Designing a minibinder for an Abiotrophia phage replisome organizer N-terminal domain-containing protein

The target is a phage replisome organizer N-terminal domain-containing protein from Abiotrophia.

Target sequence: MGVTWIKLSVNMFDDEKIKLIRTMPEGEAITLIWVQLLCLAGKINDGGAVYMGQNLAYTDEMLATILGHPVNTMRAAIQAFEQFEMIEVSTNGMIEIANWEKHQNIEAMEEMRAKDNARQKKVRLRKKIKALGYDPDAPEVPKELPLLEEYVSQLNNVT

Starting minibinder: DDFDEEVEEVFEDLKDLLKFLEKYMAEVKKKHGSSDDDDVYVIARITKTDDGYALRLEVEREDE

Structure prediction before any mutation:
């Protein structure tokens, strides 16, 4: 189970760099490679770095195999990403996604995800209280999820 | 008002995931206006499952 949240601008496909990439030969494949690299960087979860275990750099051939593209397509993609400053290639060959930390605050996003899921669950439970004929704002209604779930379960048992 | 902002879909092919994502982003922009990418984001989670790649999408606005 991979637990990788990535943050994408709603304007990603309107971005000038992405538009230019899509005009290239095999531009849709190169765009897919970009998303695949973002996912790989997120899976590694090391500040946007893309590398094989033990800090070994991926070669173009390795990435082509792993991501399922012809090697020439992968080379064209890496060249384009570097040219557009979407990635940086370190002196040891390691790929780094540019501006990763500013765009992918992964820790804060996971916390927000958990808070939002809890909020949505609370909304559903409070709607059920009202549907059962009770007041979800009554002072005896717990505000916290474990207790709120138990409260709703007890209401179902009474009816 | 048929557009559901919360999505869970499974794709066997990442190419189909990409096409779905592009359509989803177009619908989000249509519903939430045309600001730059500062205030509205798509939060995506991709997990590998037995059936392929599960994609979960939500919309987030900053400064709410």
């Amino acid at each position: 189970m991979g637990v990788t949240w990535i943050k994408l601008s709603v304007n990603m496909f309107d971005d000038e760099k992405i538009k230019l990439i899509r005009t290239m030969p095999e531009g849709e494949a190169i765009t897919l490679i970009w998303v695949q690299l973002l996912c790989l960087a997120g899976k590694i979860n090391d500040g946007g770095a893309v590398y094989m275990g033990q800090n070994l750099a991926y070669t173009d051939e390795m990435l082509a195999t792993i991501l399922g593209h012809p090697v020439n397509t992968m080379r064209a993609a890496i060249q384009a990403f570097e040219q557009f400053e979407m990635i940086e290639v370190s002196t040891n060959g390691m790929i780094e996604i540019a501006n990763w930390e500013k765009h992918q605050n992964i820790e804060a996003m996971e916390e927000m995800r958990a808070k939002d899921n809890a909020r949505q669950k609370k909304v559903r439970l409070r709607k059920k209280i009202k549907a059962l004929g009770y007041d979800p704002d009554a002072p005896e209604v717990p505000k916290e999820l474990p207790l709120l779930e138990e409260y709703v379960s007890q209401l179902n048992n009474v009816t | 008002d048929d557009f559901d902002e919360e999505v869970e879909e499974v794709f066997e092919d990442l190419k189909d995931l990409l096409k779905f994502l592009e359509k989803y982003m177009a619908e989000v922009k249509k519903k939430h206006g045309s600001s730059d990418d500062d205030d509205v984001y798509v939060i995506a989670r991709i997990t590998k499952t037995d059936d392929g790649y599960a994609l979960r999408l939500e919309v987030e606005r900053e400064d709410e």

Every structure here is modelled, and every statement about binding is a prediction drawn from those models, not a measurement.

Candidate 1 carries D37→E in a binder loop and is predicted to be neutral. Both acids only graze the target's N11, so the extra methylene finds nothing new, although binder S35 loses its hydrogen bond to N11. The starting design stays.

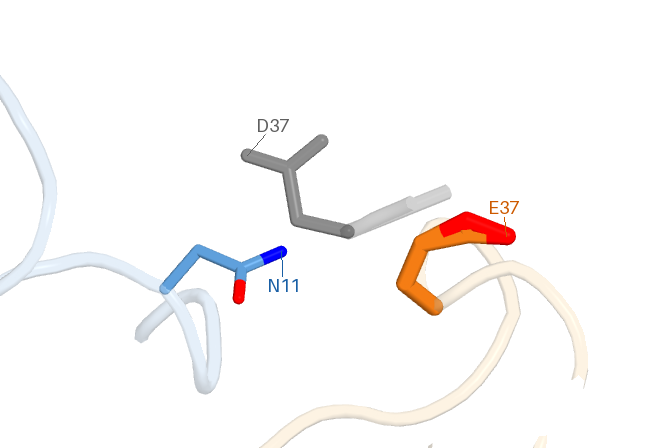
D37→E beside target N11, with the old binder laid onto the new pose, the old side chain gray, the new one orange and target residues blue. In every panel, a dashed line is a polar contact in that particular model; the description keeps to bonds found in a majority of the models.

Candidate 2 combines D37→S with V40→T in the binder's second strand, and predicted affinity rises. S37 gives up a marginal contact with target N11. Where valine merely brushed target V10, T40 rests against it and forms a backbone hydrogen bond, while binder Y41 gains contact with target L8 and S9. Longer strand pairing may explain the gain, but neither mutation is tested alone. Both are kept.

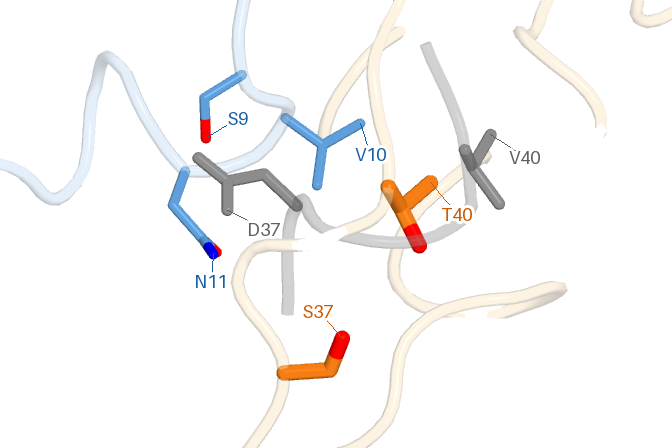
V40→T and D37→S with target S9, V10 and N11.

Candidate 3 makes E22→Y in the binder's first helix and underperforms in silico. The glutamate lies against target F13 and forms a salt bridge with target R22. The tyrosine variant yields no reliable pose, so a poor fit for the bulky ring is only a guess. It is dropped.

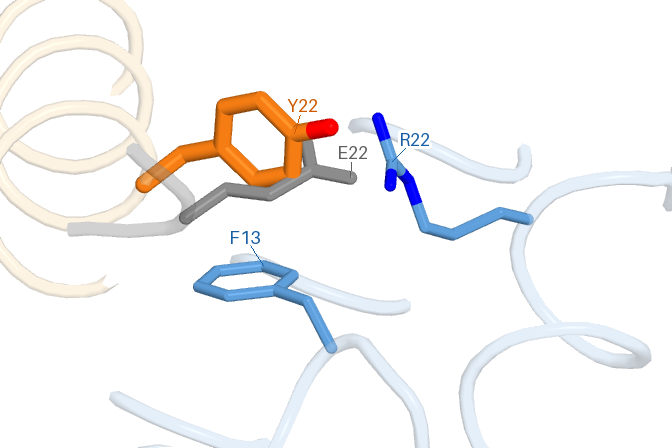
E22→Y with target F13 and R22.

Candidate 4 places L18→Y one turn earlier on that helix, and the modelled interface improves. Leucine contacts target F13, E28 and T31; tyrosine keeps these and reaches R22 too. An aromatic ring with a polar tip plausibly suits this mix of greasy and charged neighbors. Binder L14 and L17 gain contacts with target H69 and L32 respectively, though T40 loses its hold on V10. This becomes the best design so far.

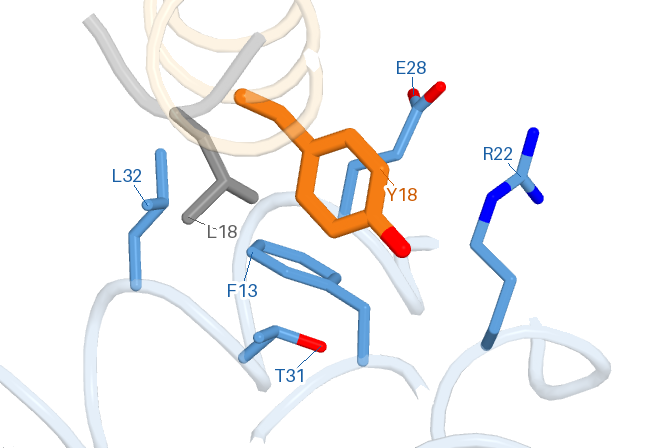
L18→Y among target F13, R22, E28, T31 and L32.

Candidate 5, V42→N in the second strand, is far inferior by the score. The backbone hydrogen bond to target L8 survives, so the contacts do not explain the loss. Asparagine is polar and a poorer strand former than valine, and may destabilize the segment that pairs with the target. Valine stays.

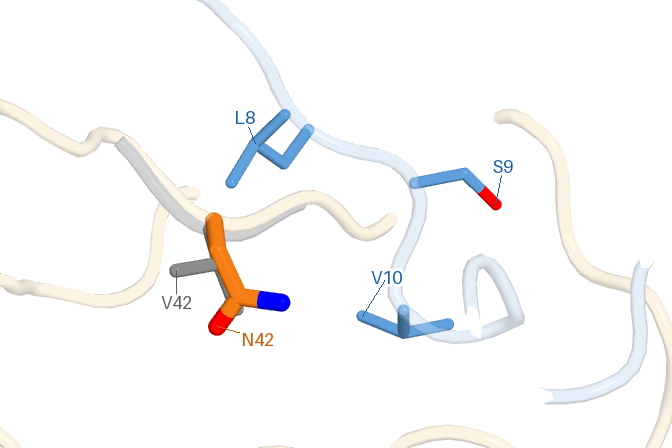
V42→N opposite target L8, S9 and V10.

Candidate 6 pairs K48→A in the second strand with Y53→F in the third, and predicted affinity holds level. A48 keeps lysine's contact with target L67 but not with G68. F53 cannot make tyrosine's hydrogen bond to the G68 backbone, yet still lies against G68 and also touches H69. The hydroxyl and the long lysine thus appear dispensable, but neither mutation is adopted.

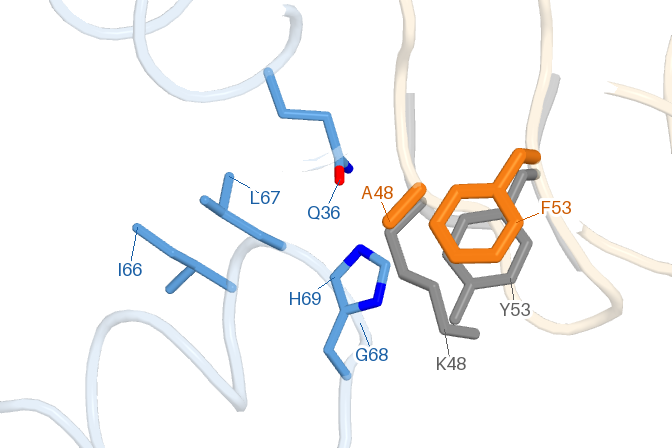
Y53→F and K48→A near target L67, G68 and H69.

Candidate 7 tries Y53→I, which is predicted to be strongly deleterious. Isoleucine loses both the packing and the hydrogen bond at target G68 and only skims Q36. Binder L14 and K48 also part from target H69 and L67. Since phenylalanine is tolerated, the likely need is a flat ring long enough to reach the exposed glycine backbone. Tyrosine is retained.

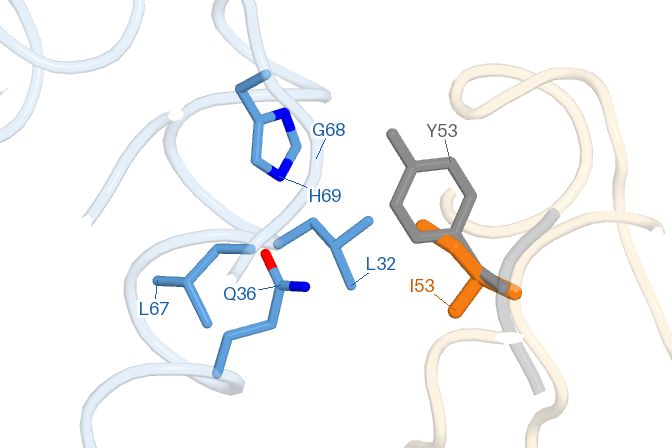
Y53→I with target Q36, L67, G68 and H69.

Candidate 8 introduces A44→E in the second strand and E62→D near the binder's C-terminus, and the modelled interface deteriorates. E44 keeps alanine's backbone bond to target I6 and its contact with L8, and extends to V35, putting a carboxylate among hydrophobic side chains. The shorter D62 loses the salt bridge to target K7. Either could be costly, and the pair is discarded.

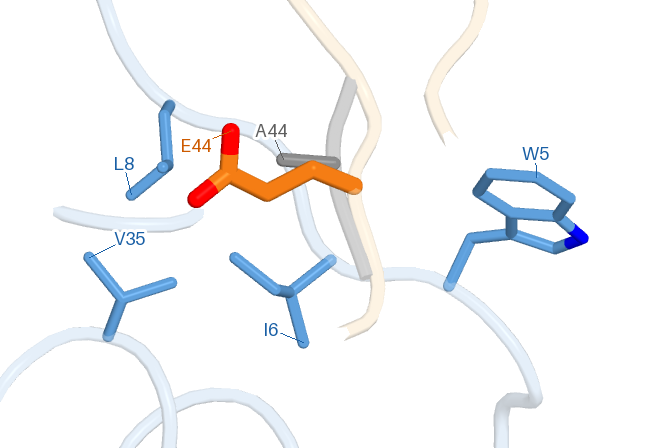
A44→E near target W5, I6, L8 and V35.

Candidate 9, with E22→D in the first helix and S34→E in a loop, is equivalent by the score. In the best design so far, E22 touches target F13 without bridging to R22. Aspartate makes both contacts, but binder Y18 loses both and L21 loses F13, perhaps cancelling any benefit. E34 drifts from target N11, which serine hardly reached. Neither is carried forward.

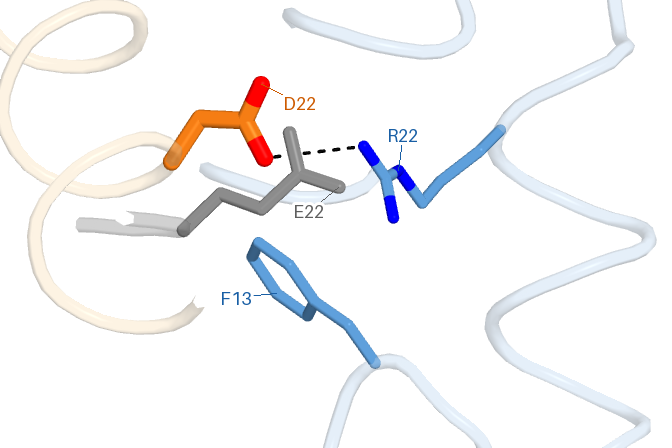
E22→D beside target F13 and R22.

Candidate 10 tests E62→D alone, and predicted affinity is essentially unchanged. The salt bridge to target K7 disappears with no replacement, so it seems to contribute little. That points to A44→E as the liability in candidate 8, probably through the cost of burying a charge. E62 stays.

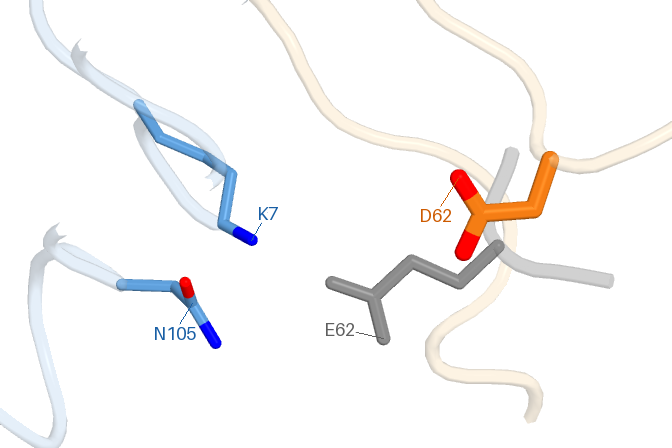
E62→D with target K7 and N105.

Candidate 11 makes M25→F in the first helix and outperforms the best design so far in silico. Methionine contacts target L8, V10 and F13. Phenylalanine covers these and recovers M12, a contact lost in candidate 4, although binder V28 slips off V10. A broad, rigid ring probably fills this hydrophobic patch better than a flexible chain. The mutation is kept.

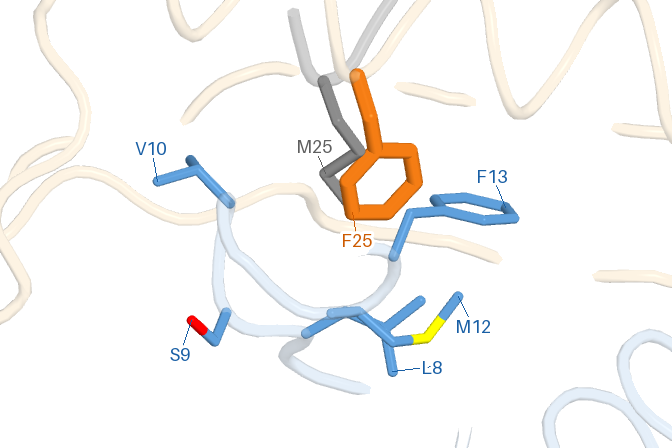
M25→F against target L8, V10, M12 and F13.

Candidate 12 combines F25→E with E58→T in the third strand, and predicted affinity falls sharply. No dependable pose emerges, so the new contacts are unknown. Threonine removes a charge that sat near the like-charged target D116, which would not be expected to hurt. Swapping the ring on L8, V10, M12 and F13 for an acid is the likelier cause, though it is not isolated. Both are rejected.

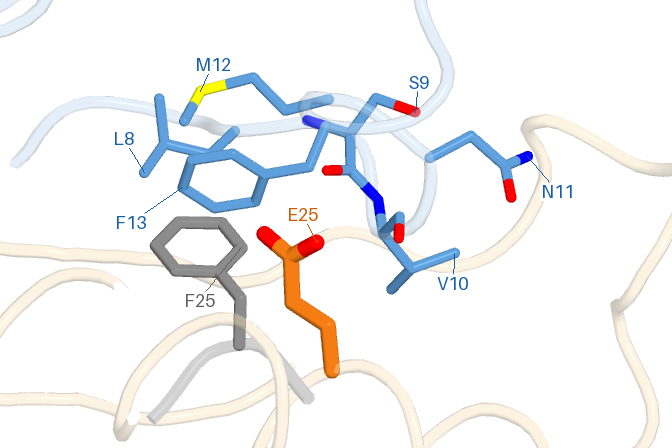
F25→E with target L8, V10, M12 and F13.

Candidate 13 reverses two charges, with E6→R in the binder's N-terminal loop and E22→K, and is predicted to be neutral. Position 6 goes from a faint contact with target Q120 to none that persists. K22 still lies on target F13, but now faces R22 with a like charge instead of a salt bridge. Charge at position 22 therefore seems unimportant, which favors shape as the explanation for the tyrosine result. Neither mutation is kept.

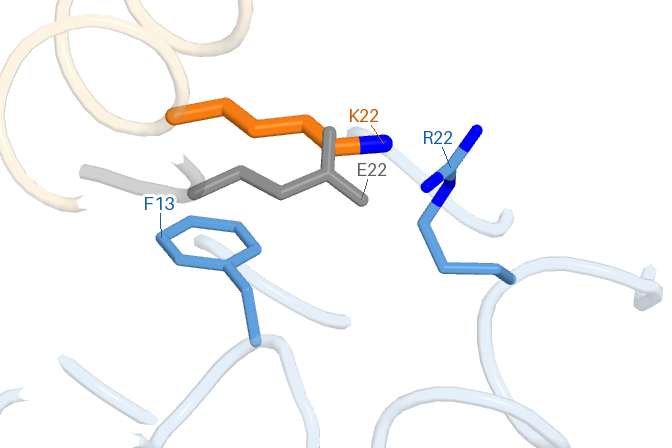
E22→K beside target F13 and R22.

Candidate 14 changes two neighbors in the second strand, A44→V and R45→S, and is superior by the score. V44 preserves the backbone bond to target I6 and extends alanine's packing from L8 to I6 and V35, as might be expected of a hydrophobic strand former. Arginine contacted and hydrogen-bonded to target T4; serine bonds to the T4 backbone and sits against W5, while binder R56 gains V3. The credit cannot be divided, and both are adopted.

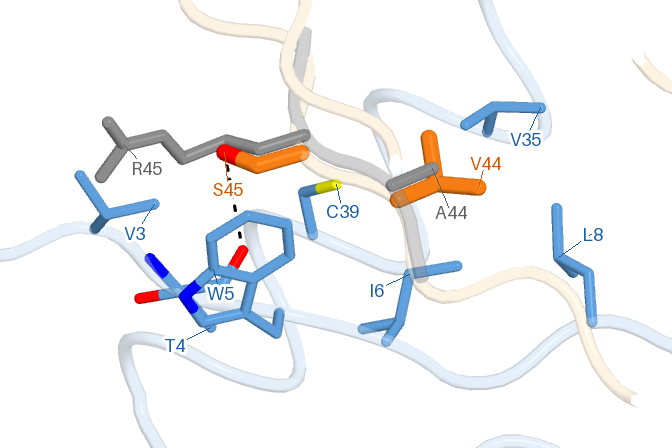
A44→V and R45→S with target T4, W5, I6, L8 and V35.

Candidate 15 enlarges two residues of that strand, with V42→I and V44→F, and the modelled interface deteriorates badly. Both keep their backbone bonds, and I42 adds target V10 while F44 adds C39. However, binder I46 loses target V35, and K48 loses L67 and G68. The added bulk may wedge the far end of the strand away, though which mutation is responsible is unresolved. Both valines stay.

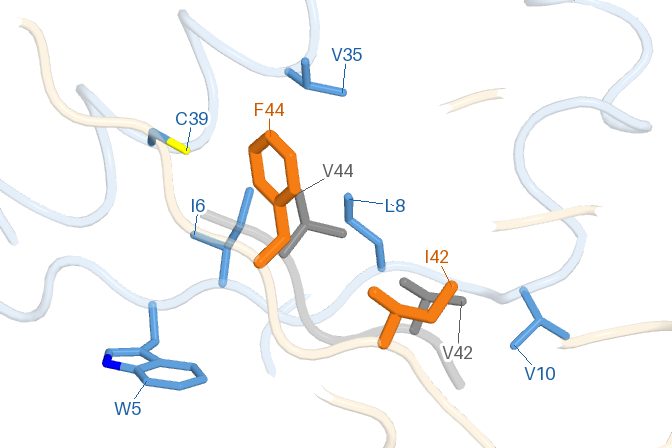
V44→F and V42→I among target I6, L8, V10, V35 and C39.

Candidate 16 pairs the reversion Y18→L with S45→T and underperforms by a wide margin in silico. By now tyrosine contacts target F13, R22, E28, T31 and L32 and hydrogen-bonds to R22; leucine keeps only F13 and T31. T45 loses serine's bond to target T4 and scarcely meets W5. The binder shifts, and its helix loses contacts with target M12, L32 and H69. This agrees with candidate 4 on the value of tyrosine, though threonine may share the blame. Neither is retained.

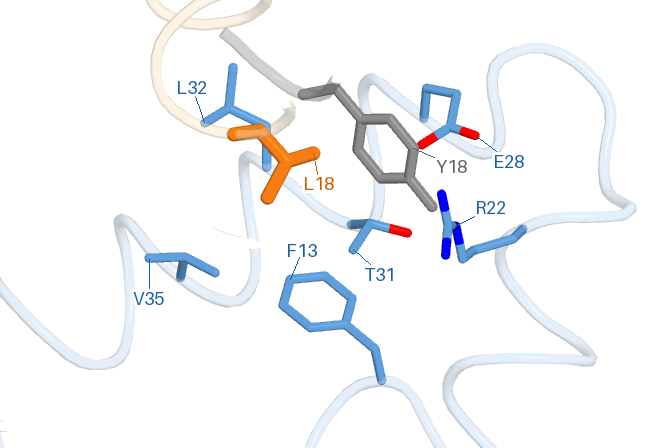
Y18→L among target F13, R22, E28, T31 and L32.

Candidate 17 makes Y53→F and R56→L in the third strand, and predicted affinity barely moves. F53 again stays on target G68 without the hydrogen bond, supporting the idea that the ring matters most. L56 keeps arginine's contact with target V3 and loses W5 at no evident cost. The pair is not adopted.

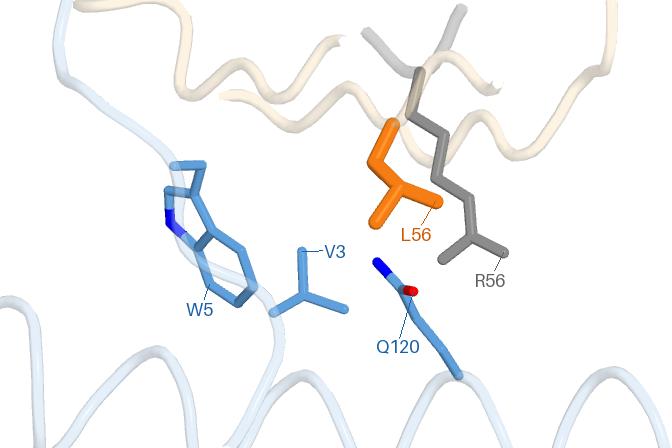
R56→L near target V3, W5 and Q120.

The best design overall is candidate 14, which carries L18→Y, M25→F, D37→S, V40→T, A44→V and R45→S. It is far superior to the starting design by the score, and its interface is modelled with confidence.

Final sequence: DDFDEEVEEVFEDLKDLYKFLEKYFAEVKKKHGSSDSDDTYVIVSITKTDDGYALRLEVEREDE

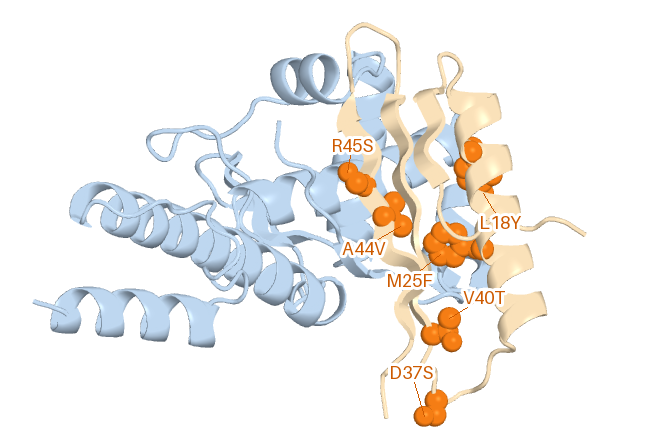
The final complex, with the target pale blue, the binder pale orange and side chains that differ from the start shown as orange spheres.

The predictions favor a binder that pairs a strand with target T4 through L8 and lays a helix over the adjacent hydrophobic surface. On the helix they favor tyrosine at 18, between target F13, R22, E28, T31 and L32, and phenylalanine at 25, over L8, V10, M12 and F13. On the strand they favor compact valines at 42 and 44, whose backbones bond to target L8 and I6, with serine at 45 and threonine at 40, although the gains at 40, 44 and 45 all come from paired mutations. Position 53 appears to need an aromatic ring against target G68, with or without a hydroxyl.

The models argue against asparagine at 42, isoleucine at 53, tyrosine at 22 and enlarging 42 and 44 together. With less certainty, they disfavor acids at 25 and 44, which face hydrophobic target residues. Salt bridges from binder positions 22 and 62 and the long basic side chains at 48 and 56 look optional, so predicted affinity seems to rest mainly on well-fitted packing and intact strand pairing.